# Designing a minibinder for a Bradyrhizobium NlpC/P60 protein

A phenylalanine on a helix lined with arginines marks the binding site on this target, an NlpC/P60 family protein from an unclassified Bradyrhizobium. A 73-residue minibinder faces it with helices 2 and 3. All structures and outcomes here are computed predictions about the interface, untested by experiment.

Target sequence: MRGLSRREFAFQRALTRLVGAPYRFGGRSRAGIDCSSLIVRGIRETLRVNVAKLPWMTADQLGKGYRGITQATHDPDSGCRCTLAFFDWDEDSIYEHAAIRLLDNSWMWASSSVGKVVRIDPSSEVIWRRQWREIEGALDGKRSALRVVDWSAVQAF

Starting binder: MDELEDFIKELIRESKNPVHRRFLTSLLDFYKSGDLSEEEVLELLYYFMQFNGHSYSEEVREKFKEIRRKLRR

Folding the sequences together gives this model.
């Protein structure tokens, strides 16, 4: 079944609550959060009962599907899943950065350069044009991994 | 006489962006089926309108504020 699920809506709710939160390297809360912890916190908030033991993970772990928690996808515009994008900008086979495409096709990430979690509309490109071009170029398959959360694997923790 | 259901239908009708229409249509379906509660739908719409509300008429934006006031208590 290719439709949206309750869990994807819950994930979007959890993520959008974090827009505007300050960036902090190693941060794990709304008081300060980094790029990988944004995703992990979103997952933990979605599965309120089951997340007490879900480990905090790096962008590289999430981008490589650590313990099957994420699964590869090839269709970032499906509209059925929040899509996680992981970037190896240094070309050293380690994902250093992450972003999320939400169900309404907006993108969000914890930006160290802006100093906070940001959300952009790719169709309204004026303010974010340079940053959007970097994401867009990476999404053309050059140095990115596109993944979705495997909710069954997360629940198994 | 479900004001939230009617409002989501109105949003769909005013949406020029097909991705927004698909998102809102799915949201409506999950609301009608009971898979998402009124509170969950209102929160999803709150953040949707906070980010995308500029794409809709002022009448729609004001109606959403009224619906939120009525249904929060």

Each round changes the binder's best version so far, called the baseline.

## Round 1: V19T+L27W

Q: On binder helix 2, V19 touches target D104 and N105, and L27 rests against target F9. What does V19T+L27W do to binding?

A: It greatly weakens predicted binding, so the baseline stays. The binder shifts: T19 meets target D77, while W27 lies against target L103 and D104 and hydrogen-bonds to the L103 backbone. Binder F23 and F30 both leave target F9. The bulky tryptophan may force this move, though the two changes are not separated here.

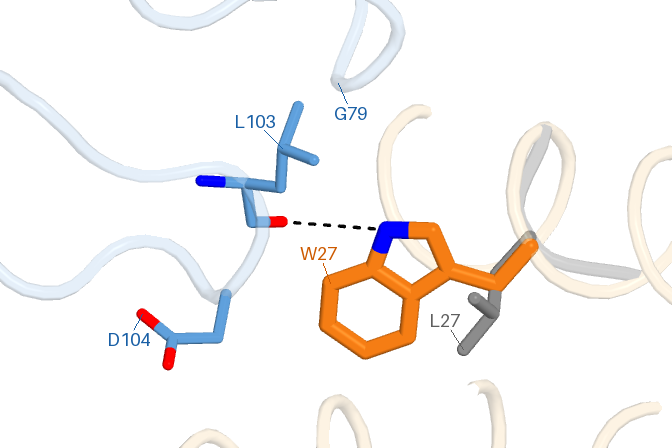
L27W near target G79, L103 and D104, with the old binder laid onto the new pose, the old side chain gray, the new one orange and target residues blue. In every panel, a dashed line is a polar contact in that particular model; only those that persist from model to model count as bonds in the text.

## Round 2: E43W

Q: E43, on binder helix 3, forms salt bridges with target R13 and R17. Could E43W weaken the interaction with the target?

A: Yes, it likely weakens it severely, and the change is dropped. W43 touches R13 but makes neither bridge, and binder E40 also loses R13. An uncharged ring seems a poor substitute for a carboxylate between two arginines.

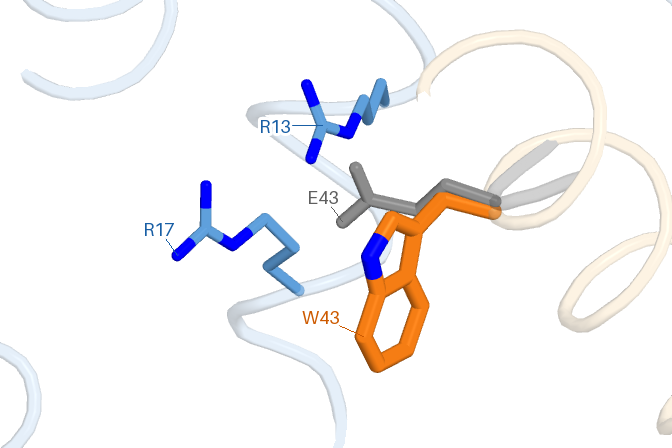
E43W beside target R13 and R17.

## Round 3: F23W

Q: F23, on binder helix 2, nestles against target F9 and L103. Could F23W cost the binder some of its grip?

A: Yes, the predicted grip loosens, so F23 stays. W23 keeps both partners and adds target L4 and D104, but binder L36 loses target F9 and binder E40 no longer packs against target R13. The larger ring may gain its contacts at the expense of the fit elsewhere.

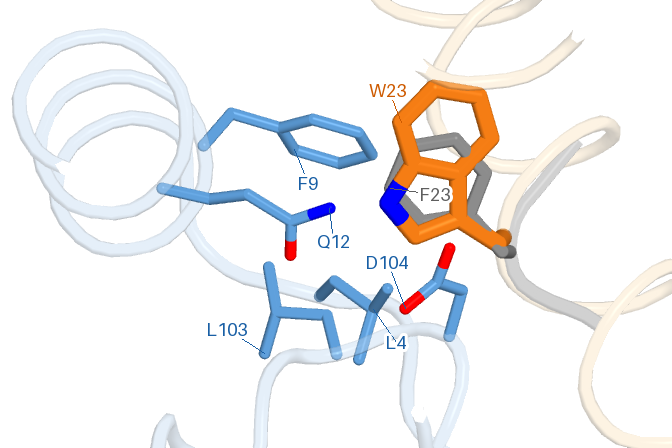
F23W among target L4, F9, Q12, L103 and D104.

## Round 4: L44A

Q: L44, on binder helix 3, sits against target F9 and R13. What does L44A do to binding?

A: It sharply weakens modelled binding and is discarded. A44 makes no lasting contact, binder E40 loses its bridge to target R6, and binder Y47 lets go of target R17 and R119. Alanine probably leaves a gap beside F9 that unsettles the helix.

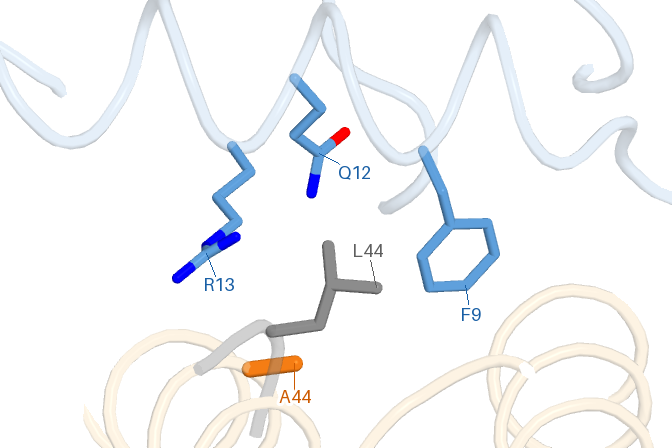
L44A with target F9, Q12 and R13.

## Round 5: R22Q+Y47E

Q: Binder R22, on helix 2, only grazes target S78. Binder Y47, on helix 3, lies against target T16 and R17, and its backbone hydrogen-bonds to target R119. Could R22Q+Y47E weaken the interaction?

A: Yes, it is expected to, and the baseline stands. Q22 hydrogen-bonds to the S78 backbone, while E47 keeps T16, loses R17 and forms a salt bridge with R119. Binder E40 stops packing against target R13. The new polar contacts may not repay the cost of shedding water, but neither change can be blamed alone.

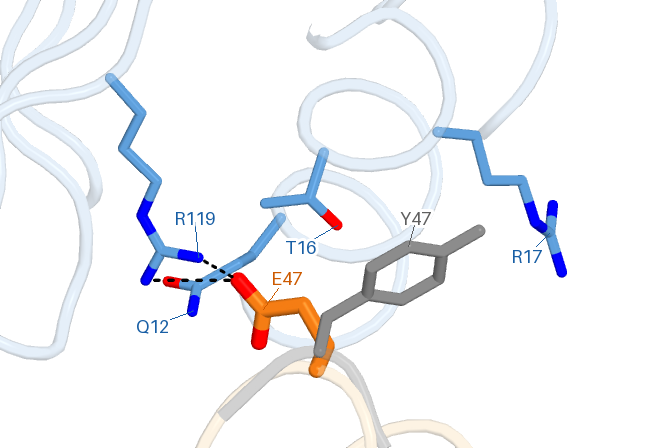
Y47E with target Q12, T16, R17 and R119.

## Round 6: L27N+E40D

Q: Binder L27 touches target F9, and binder E40, on helix 3, forms salt bridges with target R6 and R13. Could L27N+E40D cost the binder some grip?

A: Yes, the predicted grip loosens greatly, and both changes are dropped. The binder cannot be placed reliably, so there are no new contacts to read. Asparagine puts a polar group beside an aromatic ring, and aspartate keeps the charge but shortens its reach. Either or both could be responsible.

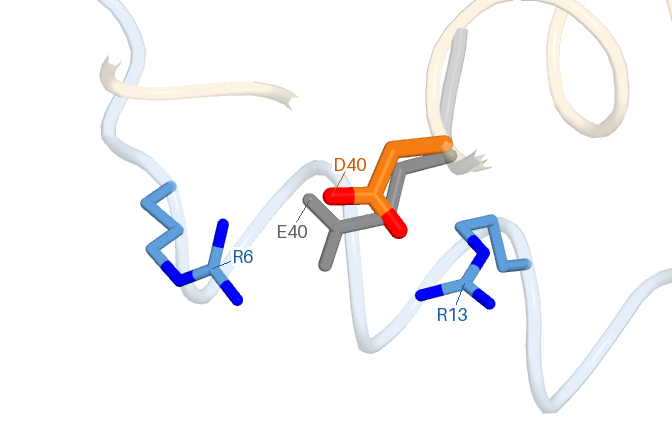
E40D near target R6 and R13, with the variant laid onto the earlier design's pose.

## Round 7: N52H

Q: N52, on binder helix 3, hydrogen-bonds to target D104. What does N52H do to binding?

A: It strengthens predicted binding and joins the baseline. H52 also hydrogen-bonds to D104, so the contacts do not explain the gain. The imidazole ring may present its donor to the carboxylate at a better angle.

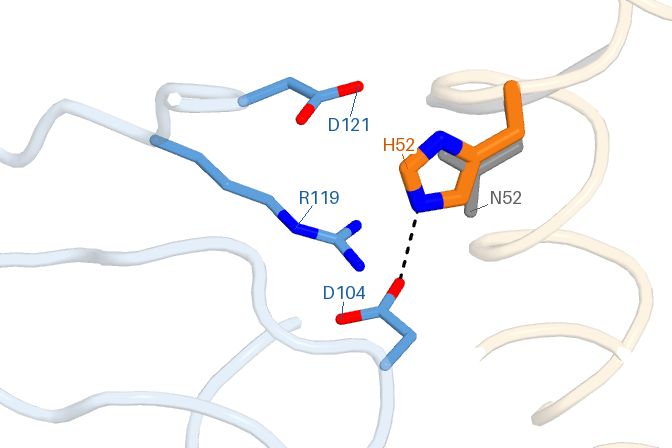
N52H beside target D104, R119 and D121.

## Round 8: E40D+F51R

Q: Binder E40 pairs with target R6 and R13. Farther along helix 3, F51 covers target S106, R119, I120 and D121. Could E40D+F51R weaken the interaction?

A: Yes, it likely weakens it a great deal, and neither change is kept. No dependable bound arrangement emerges. R51 would bring positive charge near target R119, while D40 may fall short of its arginines. E40D now appears in two failing pairs, which casts suspicion on it without isolating it.

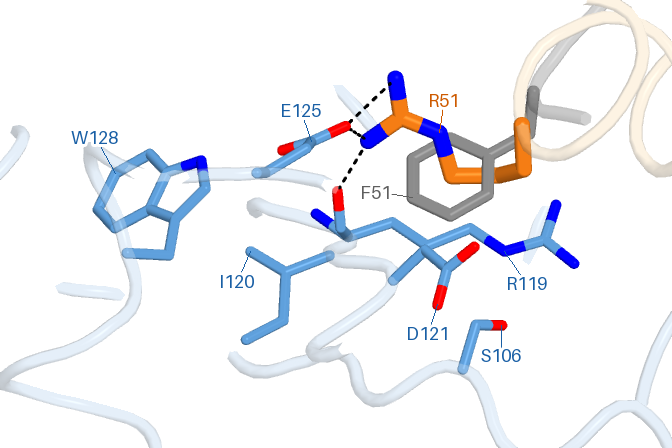
F51R with target S106, R119, I120, D121, E125 and W128.

## Round 9: F30L+Y47S

Q: In the current baseline, F30 on binder helix 2 touches target S5, R6 and F9, and binder Y47 touches target T16 and R17. Could F30L+Y47S cost the binder some grip?

A: No, the computed grip tightens, and both changes enter the baseline. L30 touches only F9, and S47 hydrogen-bonds to target R119. Binder R22 gains contact with target G79 and a hydrogen bond to the target S78 backbone, and binder S26 gains one to the target L4 backbone. Removing two large rings may let the helices settle more snugly, though the credit cannot be divided.

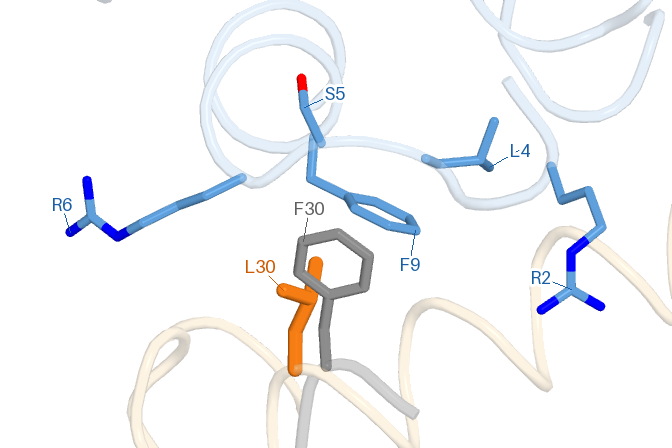
F30L with target R2, L4, S5, R6 and F9.

## Round 10: F51L

Q: Binder F51 still lies across target S106, R119, I120 and D121. What does F51L do to binding?

A: It strengthens modelled binding and is carried forward. L51 gives up S106 but keeps the other three. The backbone of binder S47 gains a hydrogen bond to R119, and binder H52 shifts its packing from target D104 to D121. Leucine probably supplies enough nonpolar surface while fitting more easily against the target's strands.

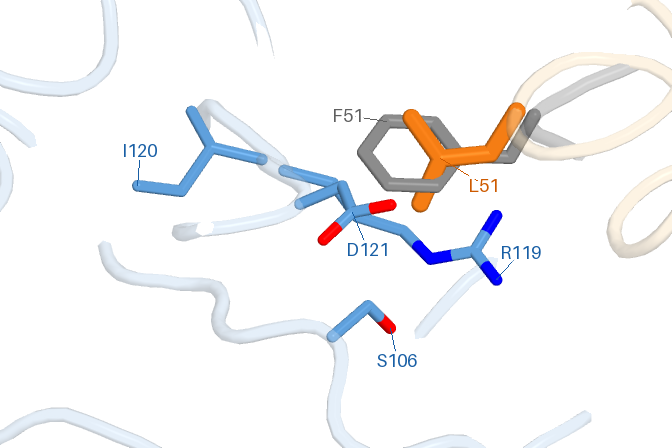
F51L against target S106, R119, I120 and D121.

## Round 11: L51D

Q: Binder L51 now rests on target R119, I120 and D121. Could L51D weaken the interaction?

A: Yes, it is predicted to, so L51 stays. D51 forms a salt bridge with R119 and a hydrogen bond to target S106, and binder H20 and H52 bond to the backbone of target D104. However, D51 loses I120 and D121 and sits near the negative charge of D104. Repulsion and lost packing plausibly outweigh the new bonds.

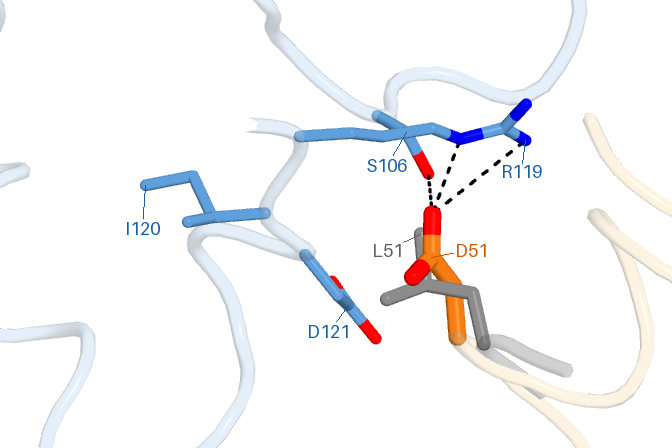
L51D with target S106, R119, I120 and D121.

## Round 12: L27W

Q: Binder L27 still leans on target F9. Could L27W, on its own, cost the binder some grip?

A: Yes, the predicted grip loosens drastically, and L27 remains. The variant has no reliable placement on the target. Tryptophan therefore does harm in this baseline without V19T, suggesting that the space beside F9 suits leucine but cannot hold an indole ring.

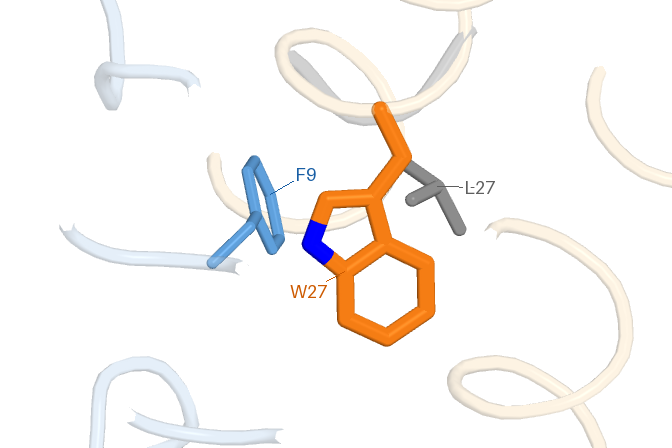
L27W beside target F9, with the variant laid onto the earlier design's pose.

## Round 13: S47A

Q: Binder S47 hydrogen-bonds to target R119 through its backbone. What does S47A do to binding?

A: Nothing notable; predicted binding holds steady, and the baseline keeps S47. A47 retains the backbone bond and touches target T16. The hydroxyl appears dispensable, as one would expect when the main chain makes the bond.

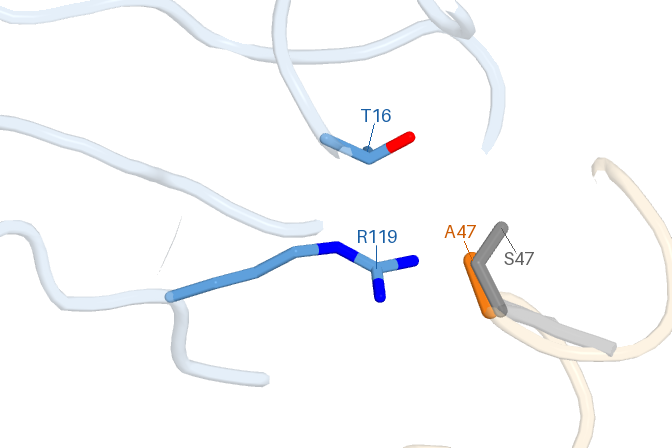
S47A with target T16 and R119.

## Round 14: K32E

Q: K32, on binder helix 2, has no lasting contact with the target. Could K32E weaken the interaction?

A: Unlikely; it is expected to stay similar, and K32 is retained. E32 finds no partner either. Even near an arginine-rich site, extra negative charge seems to matter little when it is out of reach.

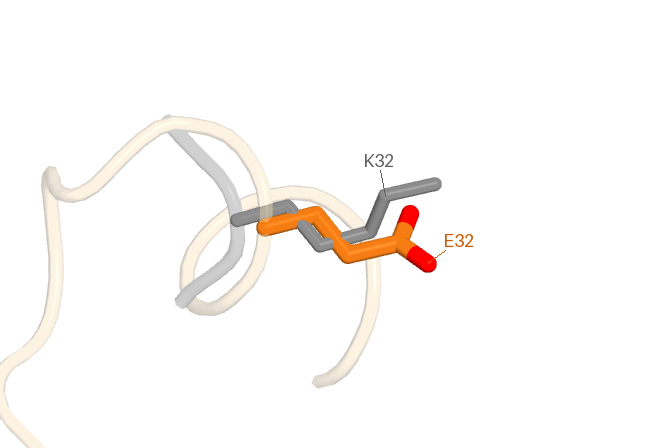
K32E, with no target residue close enough to be drawn.

## Round 15: F23R

Q: Binder F23 now sits among target L4, F9, L103 and D104. Could F23R cost the binder some grip?

A: Yes, the modelled grip loosens greatly, and the change is rejected. No trustworthy pose is found. Although D104 offers an opposite charge, the other three partners are hydrophobic, and burying arginine among them is probably costly.

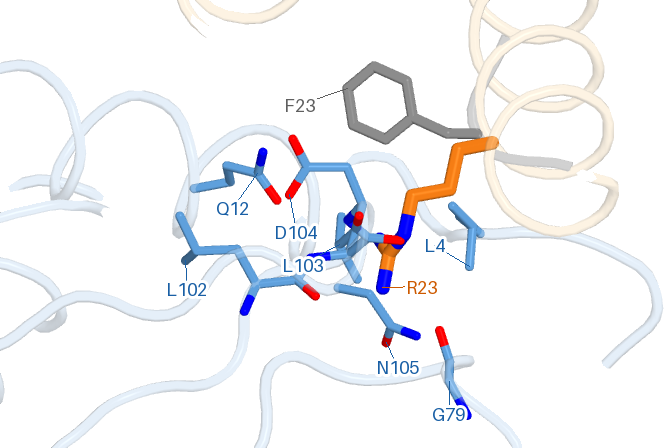
F23R laid onto the earlier design's pose, near target residues including L4, Q12, L103 and D104.

## Round 16: F23P

Q: Binder F23 keeps those same four partners in the baseline. What does F23P do to binding?

A: It severely weakens predicted binding, so F23 stays again. P23 reaches only target L103. Binder V19 loses target D104, binder R22 loses its bond to target S78, and binder E40 stops packing against target R13. Proline likely underfills the pocket and, lacking a backbone NH, may also distort helix 2.

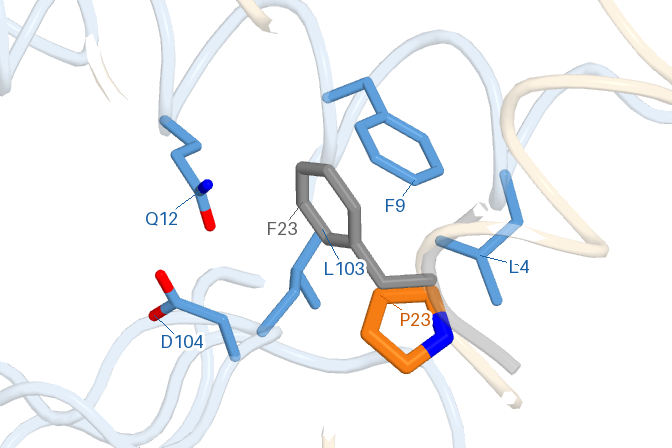
F23P among target L4, F9, Q12, L103 and D104.

## Round 17: D35N

Q: D35, in the loop between binder helices 2 and 3, hydrogen-bonds through its backbone to target R6. Could D35N weaken the interaction?

A: Unlikely; the prediction stays similar, and the baseline keeps D35. N35 makes the same backbone bond, so the side chain's charge appears to contribute little.

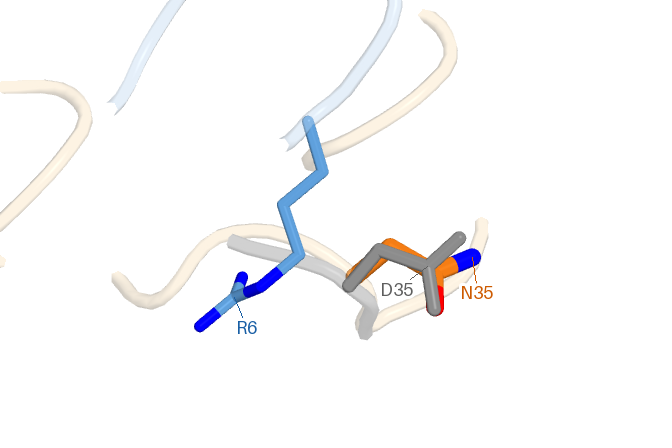
D35N beside target R6.

## What this target wants from a binder

The best design comes from round 10 and carries F30L+Y47S+F51L+N52H. Its interface is confidently modelled, and it is predicted to bind far better than the start.

Final binder: MDELEDFIKELIRESKNPVHRRFLTSLLDLYKSGDLSEEEVLELLYSFMQLHGHSYSEEVREKFKEIRRKLRR

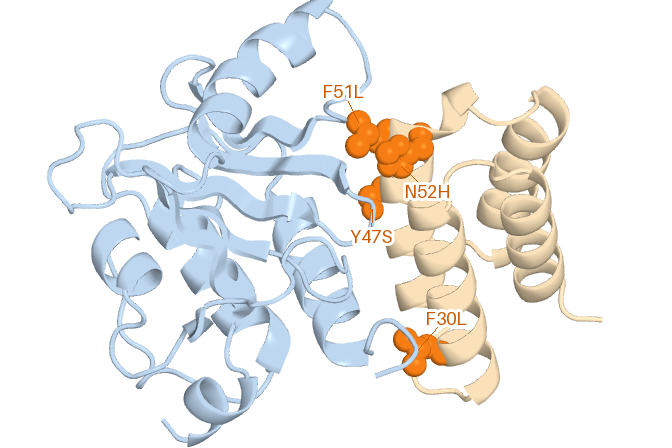
The whole final complex, with the target pale blue, the binder pale orange and side chains that differ from the start as orange spheres.

The predictions favor a closely fitted hydrophobic cluster around target F9, built from binder F23, L27, L30, L36 and L44. Size matters in both directions: tryptophan fares poorly at 23 and 27, as does alanine at 44. Arginine and proline are also disfavored at 23.

Beside that cluster, they favor glutamates facing the target's arginines. Binder E43 pairs with target R13 and R17, and binder E40 with target R6, R13 and R48. The evidence is direct for E43 but only suggestive for E40, which never changes alone.

Toward the target's strands, they favor leucine over phenylalanine or aspartate at binder position 51, and histidine at 52 to meet target D104. Serine and alanine serve about equally at binder position 47, although the gain from a small residue there is seen only together with F30L. Altering the charge at binder positions 32 and 35 makes little predicted difference. Overall, the predictions argue against crowding F9, removing the acids opposite the arginines, or trading nonpolar packing for a charge that lands beside a like charge.